Biochemist: How does a nanobody grip a site where oily and aromatic side chains lie among charges of both signs? The target is a DUF3108 domain-containing protein from Brevundimonas.

Its sequence is MDTVLTAYLALTFGLIGATEARSDPDGSRLTAGETCYAVEVNGQVLGATRQVVREIEHEGRRAWRIEIHQRLPAMQFEVRDAFLVDRGDLGAIRYESDREASARAPAQSIRISYGEDYLSGSKTVGETVTPIEARLEGSVLEGNLWGLTFSGLDLREGVRHTLPFWHYDKGFGQFSVAVVGDRALETPSGLVDAWILEAGDGSGRTTTYLIAKDDHAELGYSAGPFVQRLGGDCSGFSRSHPELVR

The starting nanobody is AVQLQASGGGFVQPGGSLRLSCAASGFLDSLDAMGWFRQAPGKEREFVSYIFWAIPIPYYADSVKGRFTISRDNSKNTVYLQMNSLRAEDTATYYCAKRGFNVRFGFGGDYDYWGQGTQVTVSS

Predicted complex (target, then binder):
């Protein structure tokens, strides 16, 4: 536990006196399956997110393979992300991201392998390749994996978590997650009791997540104009990201 | 790199109107939004408004909703902020910014970029 950082964050975000939970996520709380979310912008459905979670064995380790494919055609946005994380603590093993070119921006790809004491990879924008390297002092979370990471948390009324991550643009950071309430949520499959989480990365911005109480399923999020909710249409989505299958 | 140039500030009486402009140089991503933040002396910088570059979907802070209108002209790489019914509390330096969004999480995947500010003063 980082007592100095915790005290600073508490003063910055009003966390003085809050109970801090110091725990890794528990990957056993994740469930294999496929989910399709609608993506709304200012109340208008503009796209969808297809999320696929599978348990695999990777080089002798049990792991979750997570694919997240998002398409917002009106915004000329399409990205395919693939994550390989430890089955036990969700520690990052590999991250791959391919964002389609648009009329105004070239394609972008990210490839990162997380080793025991070092991570390495690259970011490609158009034809320009930039290396990514950093020293690790143990396992870190993938900074681009939010909702499913939070599904692995011990969630109770009033609990708070601080979790270290690595992000290709931000470097090292921390998720700051607080359970701020609960509500019943209407979903396509009926009424679901959900925890309400406020999550941030120290930038001062927060995202509200809804996580099912019973099975910790990620039900959706809201952040500014963006809402992701169950009940999307993924009928036109392509097959899995082939490179991560290794 | 994106460079942002804000202009159009000035002195105006309460109830008056001003129109701010922000021109961008460089490439704008499809998920980028451009918009405005403001900072009064001795106060924190606060969000005012943004509009998505790829489609005209605006977003407003509650304090300005109904009074301010953001718009864009893609042919000029420019966003505008029409400020009507101005009040003394709207007095601030207004900053143009570019903000990235990550639709998977709602946070921007890229850094915010800031232009120079332009002063708006609302006083009798």
């Amino acid at each position: 536990m980082d007592t100095v950082l915790t005290a600073y964050l508490a003063l910055t975000f009003g966390l003085i006196g809050a109970t801090e939970a110091r725990s890794d996520p528990d990957g056993s709380r994740l469930t294999a399956g496929e989910t399709c979310y609608a993506v709304e912008v200012n109340g208008q459905v503009l796209g969808a997110t297809r999320q696929v979670v599978r348990e695999i064995e990777h080089e002798g380790r049990r792991a979750w393979r997570i694919e997240i494919h998002q398409r917002l055609p009106a915004m000329q946005f399409e990205v395919r992300d693939a994550f390989l994380v430890d089955r036990g603590d969700l520690g990052a093993i590999r991250y791959e991201s391919d964002r389609e070119a648009s009329a105004r921006a070239p394609a972008q790809s990210i490839r990162i392998s997380y080793g025991e004491d070092y991570l390495s990879g690259s970011k490609t924008v158009g034809e320009t390749v930039t290396p990514i390297e950093a020293r690790l002092e143990g396992s870190v979370l993938e900074g681009n994996l939010w909702g499913l990471t939070f599904s692995g948390l011990d969630l109770r009324e009033g609990v708070r978590h601080t979790l270290p991550f690595w992000h290709y643009d931000k470097g090292f950071g921390q998720f700051s997650v607080a359970v701020v309430g609960d509500r019943a949520l209407e979903t396509p499959s009926g009424l679901v009791d959900a925890w309400i989480l406020e999550a941030g990365d120290g930038s001062g911005r927060t995202t509200t997540y809804l996580i099912a109480k019973d099975d910790h399923a990620e039900l959706g999020y809201s952040a500014g104009p963006f809402v992701q909710r169950l009940g999307g249409d993924c009928s036109g989505f392509s097959r899995s990201h082939p490179e991560l299958v290794r | 790199a994106v460079q942002l140039q804000a202009s159009g500030g000035g002195f105006v009486q309460p109830g008056g109107s001003l129109r701010l402009s922000c021109a961008a140089s460089g490439f704008l991503d499809s998920l980028d939004a451009m918009g405005w933040f403001r900072q009064a002396p001795g106060k924190e910088r606060e969000f005012v408004s943004y509009i998505f570059w790829a489609i005209p979907i605006p977003y407003y802070a509650d304090s300005v909703k109904g009074r301010f209108t953001i718009s864009r002209d893609n042919s000029k790489n420019t966003v505008y902020l029409q400020m009507n019914s101005l009040r003394a509390e709207d007095t601030a330096t207004y900053y143009c910014a570019k903000r990235g969004f990550n639709v998977r999480f709602g946070f921007g995947g890229d850094y915010d970029y800031w232009g120079q500010g332009t002063q708006v003063t609302v006083s009798s």

Structural biologist: It has to cover the oily patches without stranding the charges. All structures and effects on binding here are computed, not measured. Numbering is sequential along each chain, not by an antibody scheme. The reference is the best design so far.

Biochemist: What do leucine in place of Ala54 and tyrosine in place of Phe105 do to the interaction?

Structural biologist: Nothing notable; it is predicted to hold, so the start remains the reference. In CDR2, residue 54 shifts from target Met75 to target Arg104. In CDR3, tyrosine keeps phenylalanine's contacts with target Asn144 and Trp146 and adds a backbone hydrogen bond to Tyr209, but binder Asp112 loses its salt bridge to target Arg205.

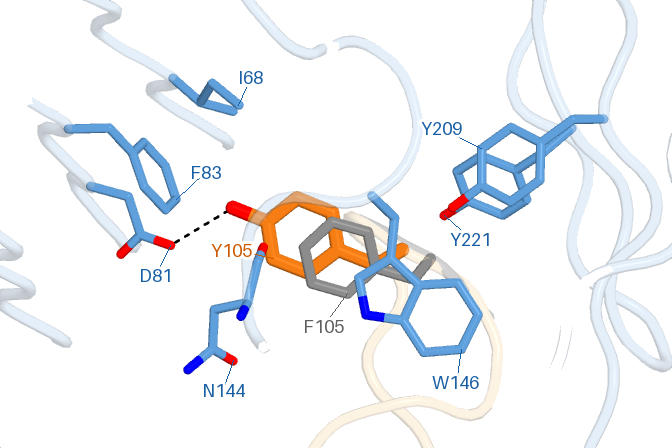
Tyrosine (orange) in place of Phe105 (gray), with target residues including Asn144, Trp146 and Tyr209 in blue. Only one of the repeated predictions is pictured each time, with dashes for its possible hydrogen bonds; the text follows the consensus of the predictions, so the two can differ.

Biochemist: What would you expect leucine in place of Phe105 and isoleucine in place of Phe107 to do to binding strength?

Structural biologist: Probably nothing, by the prediction, and neither is kept. Leu105 only grazes target Asn144 and Trp146, where the ring rested, while Ile107 retains target Trp146 but loses Arg205. Neither CDR3 ring seems essential in this setting.

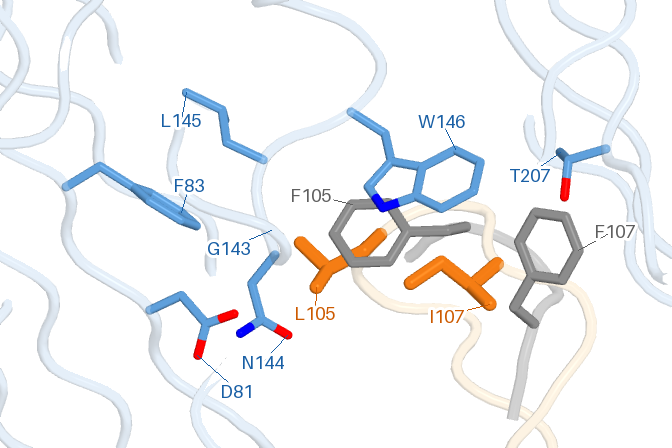
Leucine in place of Phe105 and isoleucine in place of Phe107, with target Asn144, Trp146 and Thr207.

Biochemist: How do tyrosine in place of Pro58 and isoleucine in place of Gly108 affect the thermodynamic favourability of binding?

Structural biologist: It is predicted to be about the same, so the reference stands. Position 58 in CDR2 has no lasting target contact either way, and position 108 in CDR3 merely brushes target Lys170 before and after.

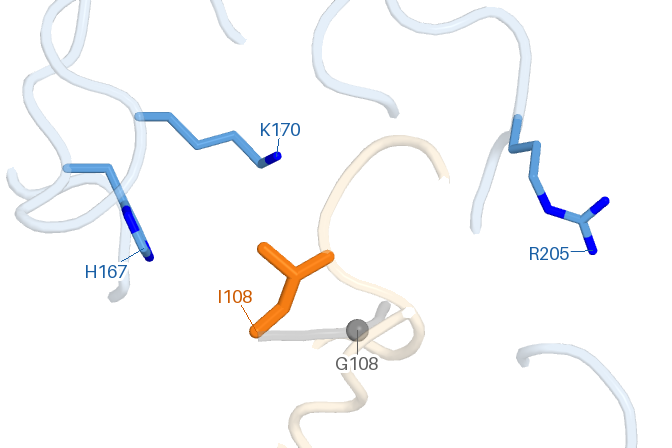
Isoleucine in place of Gly108, with target His167, Lys170 and Arg205.

Biochemist: What does proline in place of Ser30 do to the interaction?

Structural biologist: It tightens the modelled interaction, and this mutant becomes the reference. The CDR1 serine hydrogen-bonds to the backbone of target Met75 and Gln76; proline instead lies against Gln76 and Phe77. Its nonpolar ring plausibly suits that patch better, and may also stiffen the loop.

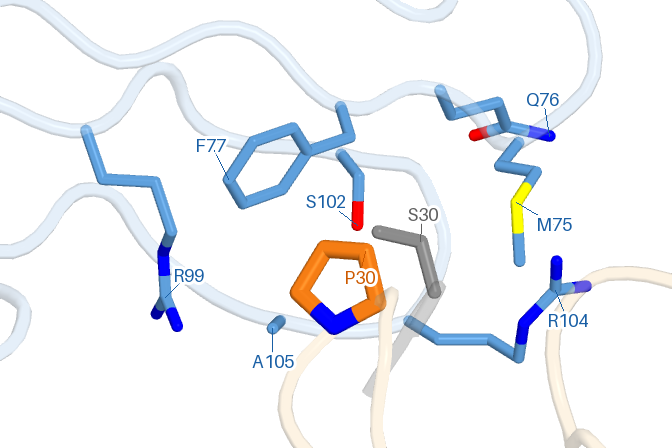
Proline in place of Ser30, with target Met75, Gln76 and Phe77.

Biochemist: What should proline in place of Gly106 and isoleucine in place of Phe107 do to binding strength?

Structural biologist: They are expected to strengthen it, and both carry forward. Glycine hardly reaches the target, whereas proline settles against its Trp146, Thr207 and Tyr209. Residue 107 spreads from target Arg205 to Trp146, Asp201 and their neighbours. Covering that aromatic surface probably helps, though neither mutation is tested alone.

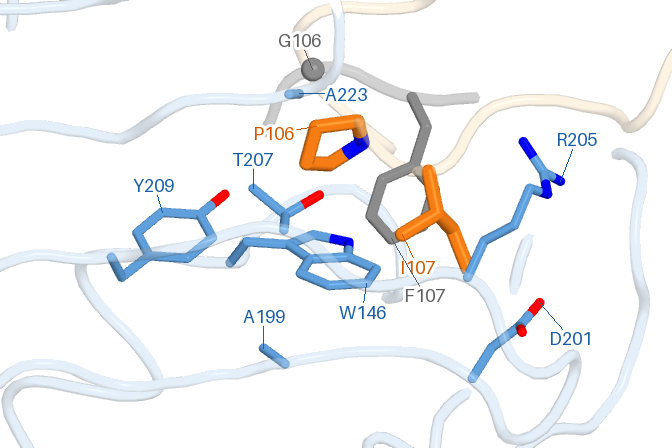
Proline in place of Gly106 and isoleucine in place of Phe107, with target Trp146, Arg205 and Tyr209.

Biochemist: How is favourability affected by serine in place of Phe101 and aspartate in place of Gly109?

Structural biologist: It drops steeply in the prediction, and both are discarded. In the reference's CDR3, Phe101 covers target Pro225 and Phe226, and the Gly109 backbone hydrogen-bonds to target Arg205. The mutant cannot be placed reliably, so lost hydrophobic packing is only a possible cause.

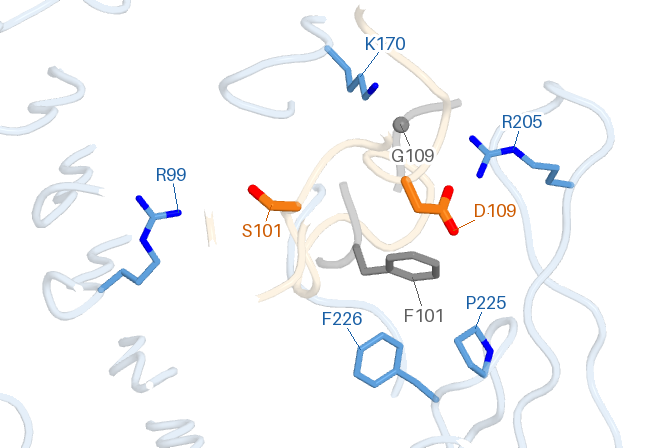
Serine in place of Phe101 and aspartate in place of Gly109, laid onto the earlier design's pose, with target Arg205, Pro225 and Phe226.

Biochemist: What happens to the interaction with leucine in place of Val103 and serine in place of Gly109?

Structural biologist: It is predicted to tighten, giving a new reference. Valine touches target Gln70; the longer leucine also reaches Phe226 and makes a backbone hydrogen bond to Tyr221. Ser109 preserves the backbone bond to target Arg205. Better filling around 103 could explain the gain, but the result belongs to the pair.

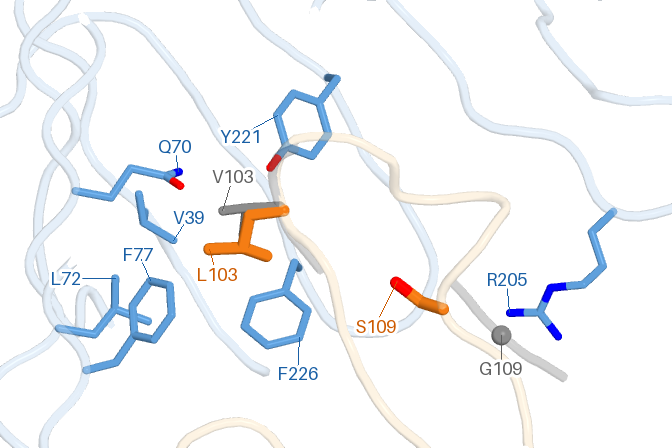
Leucine in place of Val103 and serine in place of Gly109, with target Gln70, Arg205, Tyr221 and Phe226.

Biochemist: What would arginine in place of Phe52 and serine in place of Leu103 do to binding strength?

Structural biologist: Weaken it greatly, the prediction says, so neither stays. Phe52 in CDR2 sits against target Val41, Met75, Pro225 and Phe226, and binder Leu103 shares that last ring. No trustworthy pose emerges for the mutant, but charged or small polar groups presumably suit this oily surface poorly.

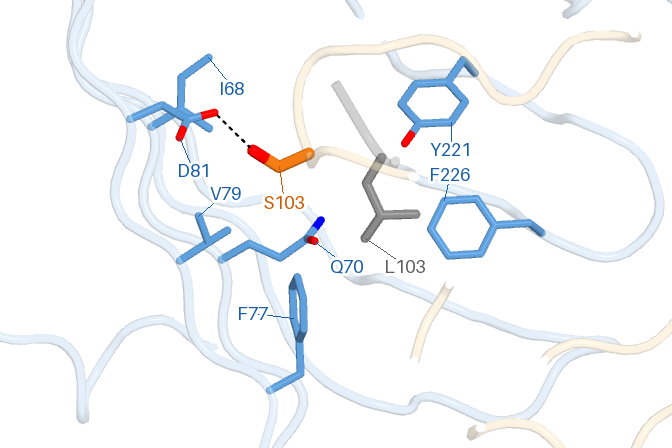
Serine in place of Leu103, with target Gln70, Tyr221 and Phe226.

Biochemist: How does favourability respond to glutamine in place of Tyr50 and aspartate in place of Pro56?

Structural biologist: Computed favourability goes up, and both CDR2 mutations join the reference. Tyr50 only skims target Pro225, and Pro56 and both replacements lack stable target contacts. Binder Tyr59 gains a hydrogen bond to target Asn42 while some packing disappears elsewhere, so the contacts don't clearly explain this.

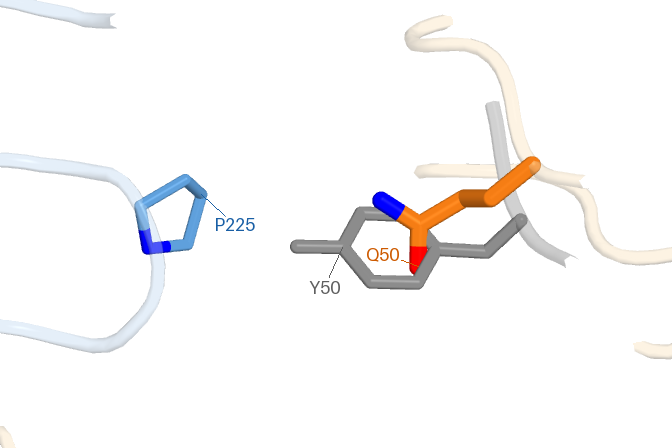
Glutamine in place of Tyr50, with target Pro225.

Biochemist: What do glutamate in place of Gly26 and tryptophan in place of Ile55 do to the interaction?

Structural biologist: They loosen the modelled interaction sharply and are dropped. Position 26 in CDR1 stays off the target. Ile55 touches target Met75, and tryptophan adds Val41, Gln44 and Leu46, yet binder Leu28 and Asn77 lose their hydrogen bonds to target Arg104. The bulky ring or the new charge may displace CDR1.

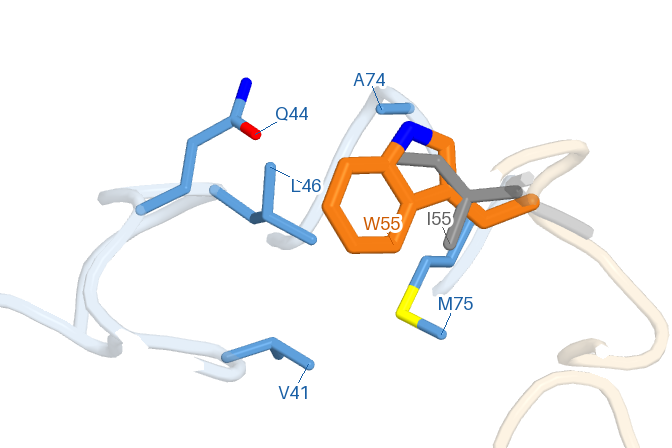
Tryptophan in place of Ile55, with target Val41, Gln44, Leu46 and Met75.

Biochemist: What do you expect for binding strength with methionine in place of Pro30 and histidine in place of Ile107?

Structural biologist: Much weaker predicted binding, so the reference stays. Met30 keeps target Gln76 but loses Phe77. His107 retains isoleucine's partners and adds a hydrogen bond to the backbone of target Asp201. That bond may not repay the loss of proline's fit or the burial of a polar ring.

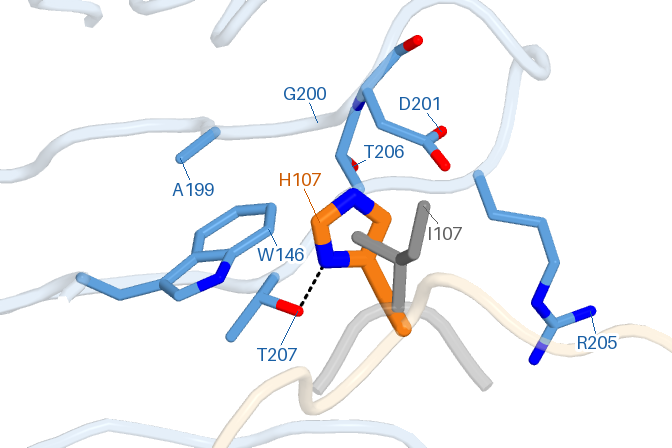
Histidine in place of Ile107, with target Trp146, Asp201 and Arg205.

Biochemist: How is favourability affected by glutamine in place of Leu28 and tyrosine in place of Phe101?

Structural biologist: It is essentially unaffected in the calculation, and neither is adopted. Residue 28 bonds to target Arg104 backbone to backbone, which glutamine does too. Tyrosine still offers target Pro225 and Phe226 an aromatic ring, probably the feature that matters.

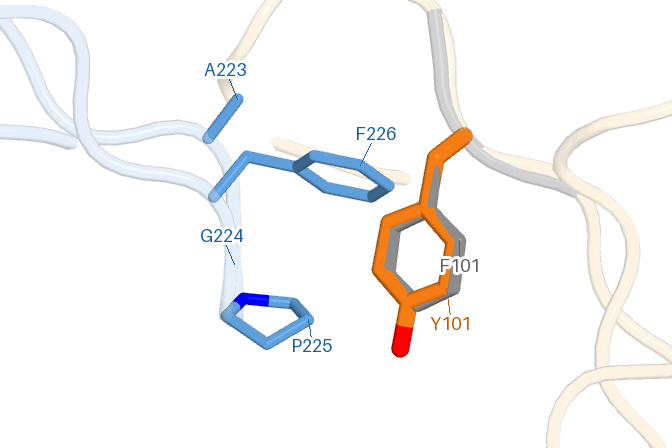
Tyrosine in place of Phe101, with target Pro225 and Phe226.

Biochemist: What do leucine in place of Ile55 and leucine in place of Phe105 do to the interaction?

Structural biologist: They are predicted to loosen it greatly, so both are set aside. Leu55 adds target Leu46 to Met75. Leu105 keeps target Trp146, His167 and Lys170 but loses Phe165 and Asp201. An earlier mutant tolerates Leu105, so either the ring matters more with its present partners or the change at 55 is costly.

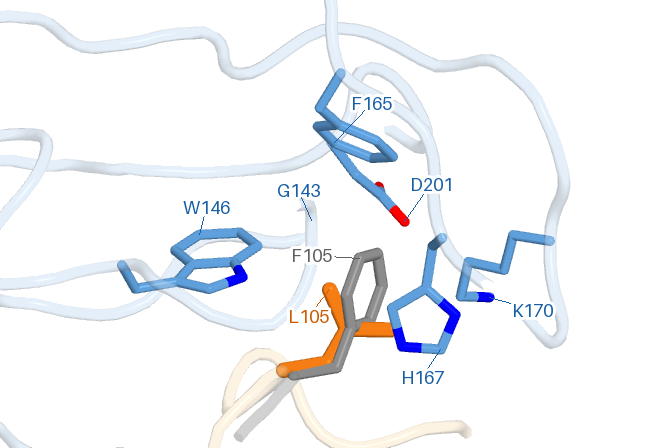
Leucine in place of Phe105, with target Trp146, Phe165, His167 and Asp201.

Biochemist: What should phenylalanine in place of Asp110 do to binding strength?

Structural biologist: It is expected to weaken it, so aspartate stays. This CDR3 carboxylate forms a salt bridge with target Arg205. Phenylalanine leans on that arginine but cannot balance its charge, which likely accounts for the loss.

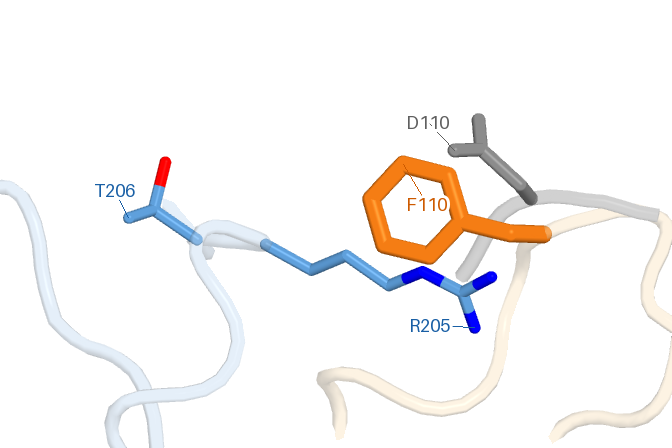
Phenylalanine in place of Asp110, with the old binder laid onto the new pose beside target Arg205 and Thr206.

Biochemist: How does favourability respond to lysine in place of Leu31 and leucine in place of Ile107?

Structural biologist: It is predicted to go down, leaving the reference unchanged. Leu31 in CDR1 nestles against target Met75, Phe77 and Phe226; lysine loses Phe226 and brings positive charge near target Arg99. Leu107 keeps all of isoleucine's partners, so lysine looks the likelier cause, though it isn't tested alone.

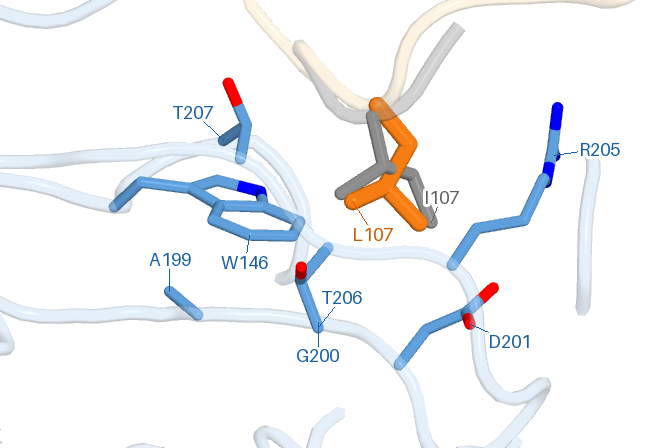
Leucine in place of Ile107, with target Trp146, Asp201 and Arg205.

Biochemist: Which design is best overall?

Structural biologist: The one carrying Pro30, Gln50, Asp56, Leu103, Pro106, Ile107 and Ser109. It is predicted to bind far better than the start, with a confidently modelled interface.

Its sequence is AVQLQASGGGFVQPGGSLRLSCAASGFLDPLDAMGWFRQAPGKEREFVSQIFWAIDIPYYADSVKGRFTISRDNSKNTVYLQMNSLRAEDTATYYCAKRGFNLRFPIGSDYDYWGQGTQVTVSS

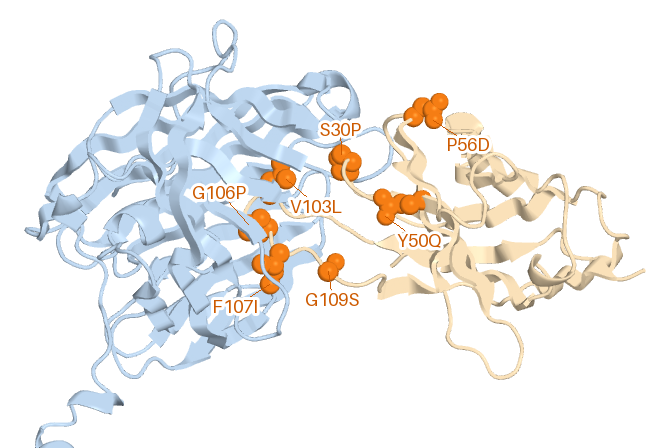
The whole final complex, with the target pale blue, the binder pale orange and side chains that differ from the start as orange spheres.

Biochemist: So what does this target want from a binder?

Structural biologist: The predictions favour nonpolar cover for two patches. Around target Met75, Phe77, Pro225 and Phe226, that means binder proline at 30, leucines at 31 and 103, and aromatic rings at 52 and 101. Around target Trp146, it means binder Pro106 and Ile107, probably with a ring at 105. Polar partners complete the fit, notably a carboxylate at binder 110 for target Arg205, and perhaps the backbone bond from binder 28 to target Arg104.

They disfavour charged or small polar side chains on the oily patches, positive charge near target Arg99, and trading the salt bridge for packing. Extra contacts alone are no guarantee, as the Trp55 and His107 mutants suggest. Since most mutations come in pairs, the preferences at 30 and 110 are the most directly supported.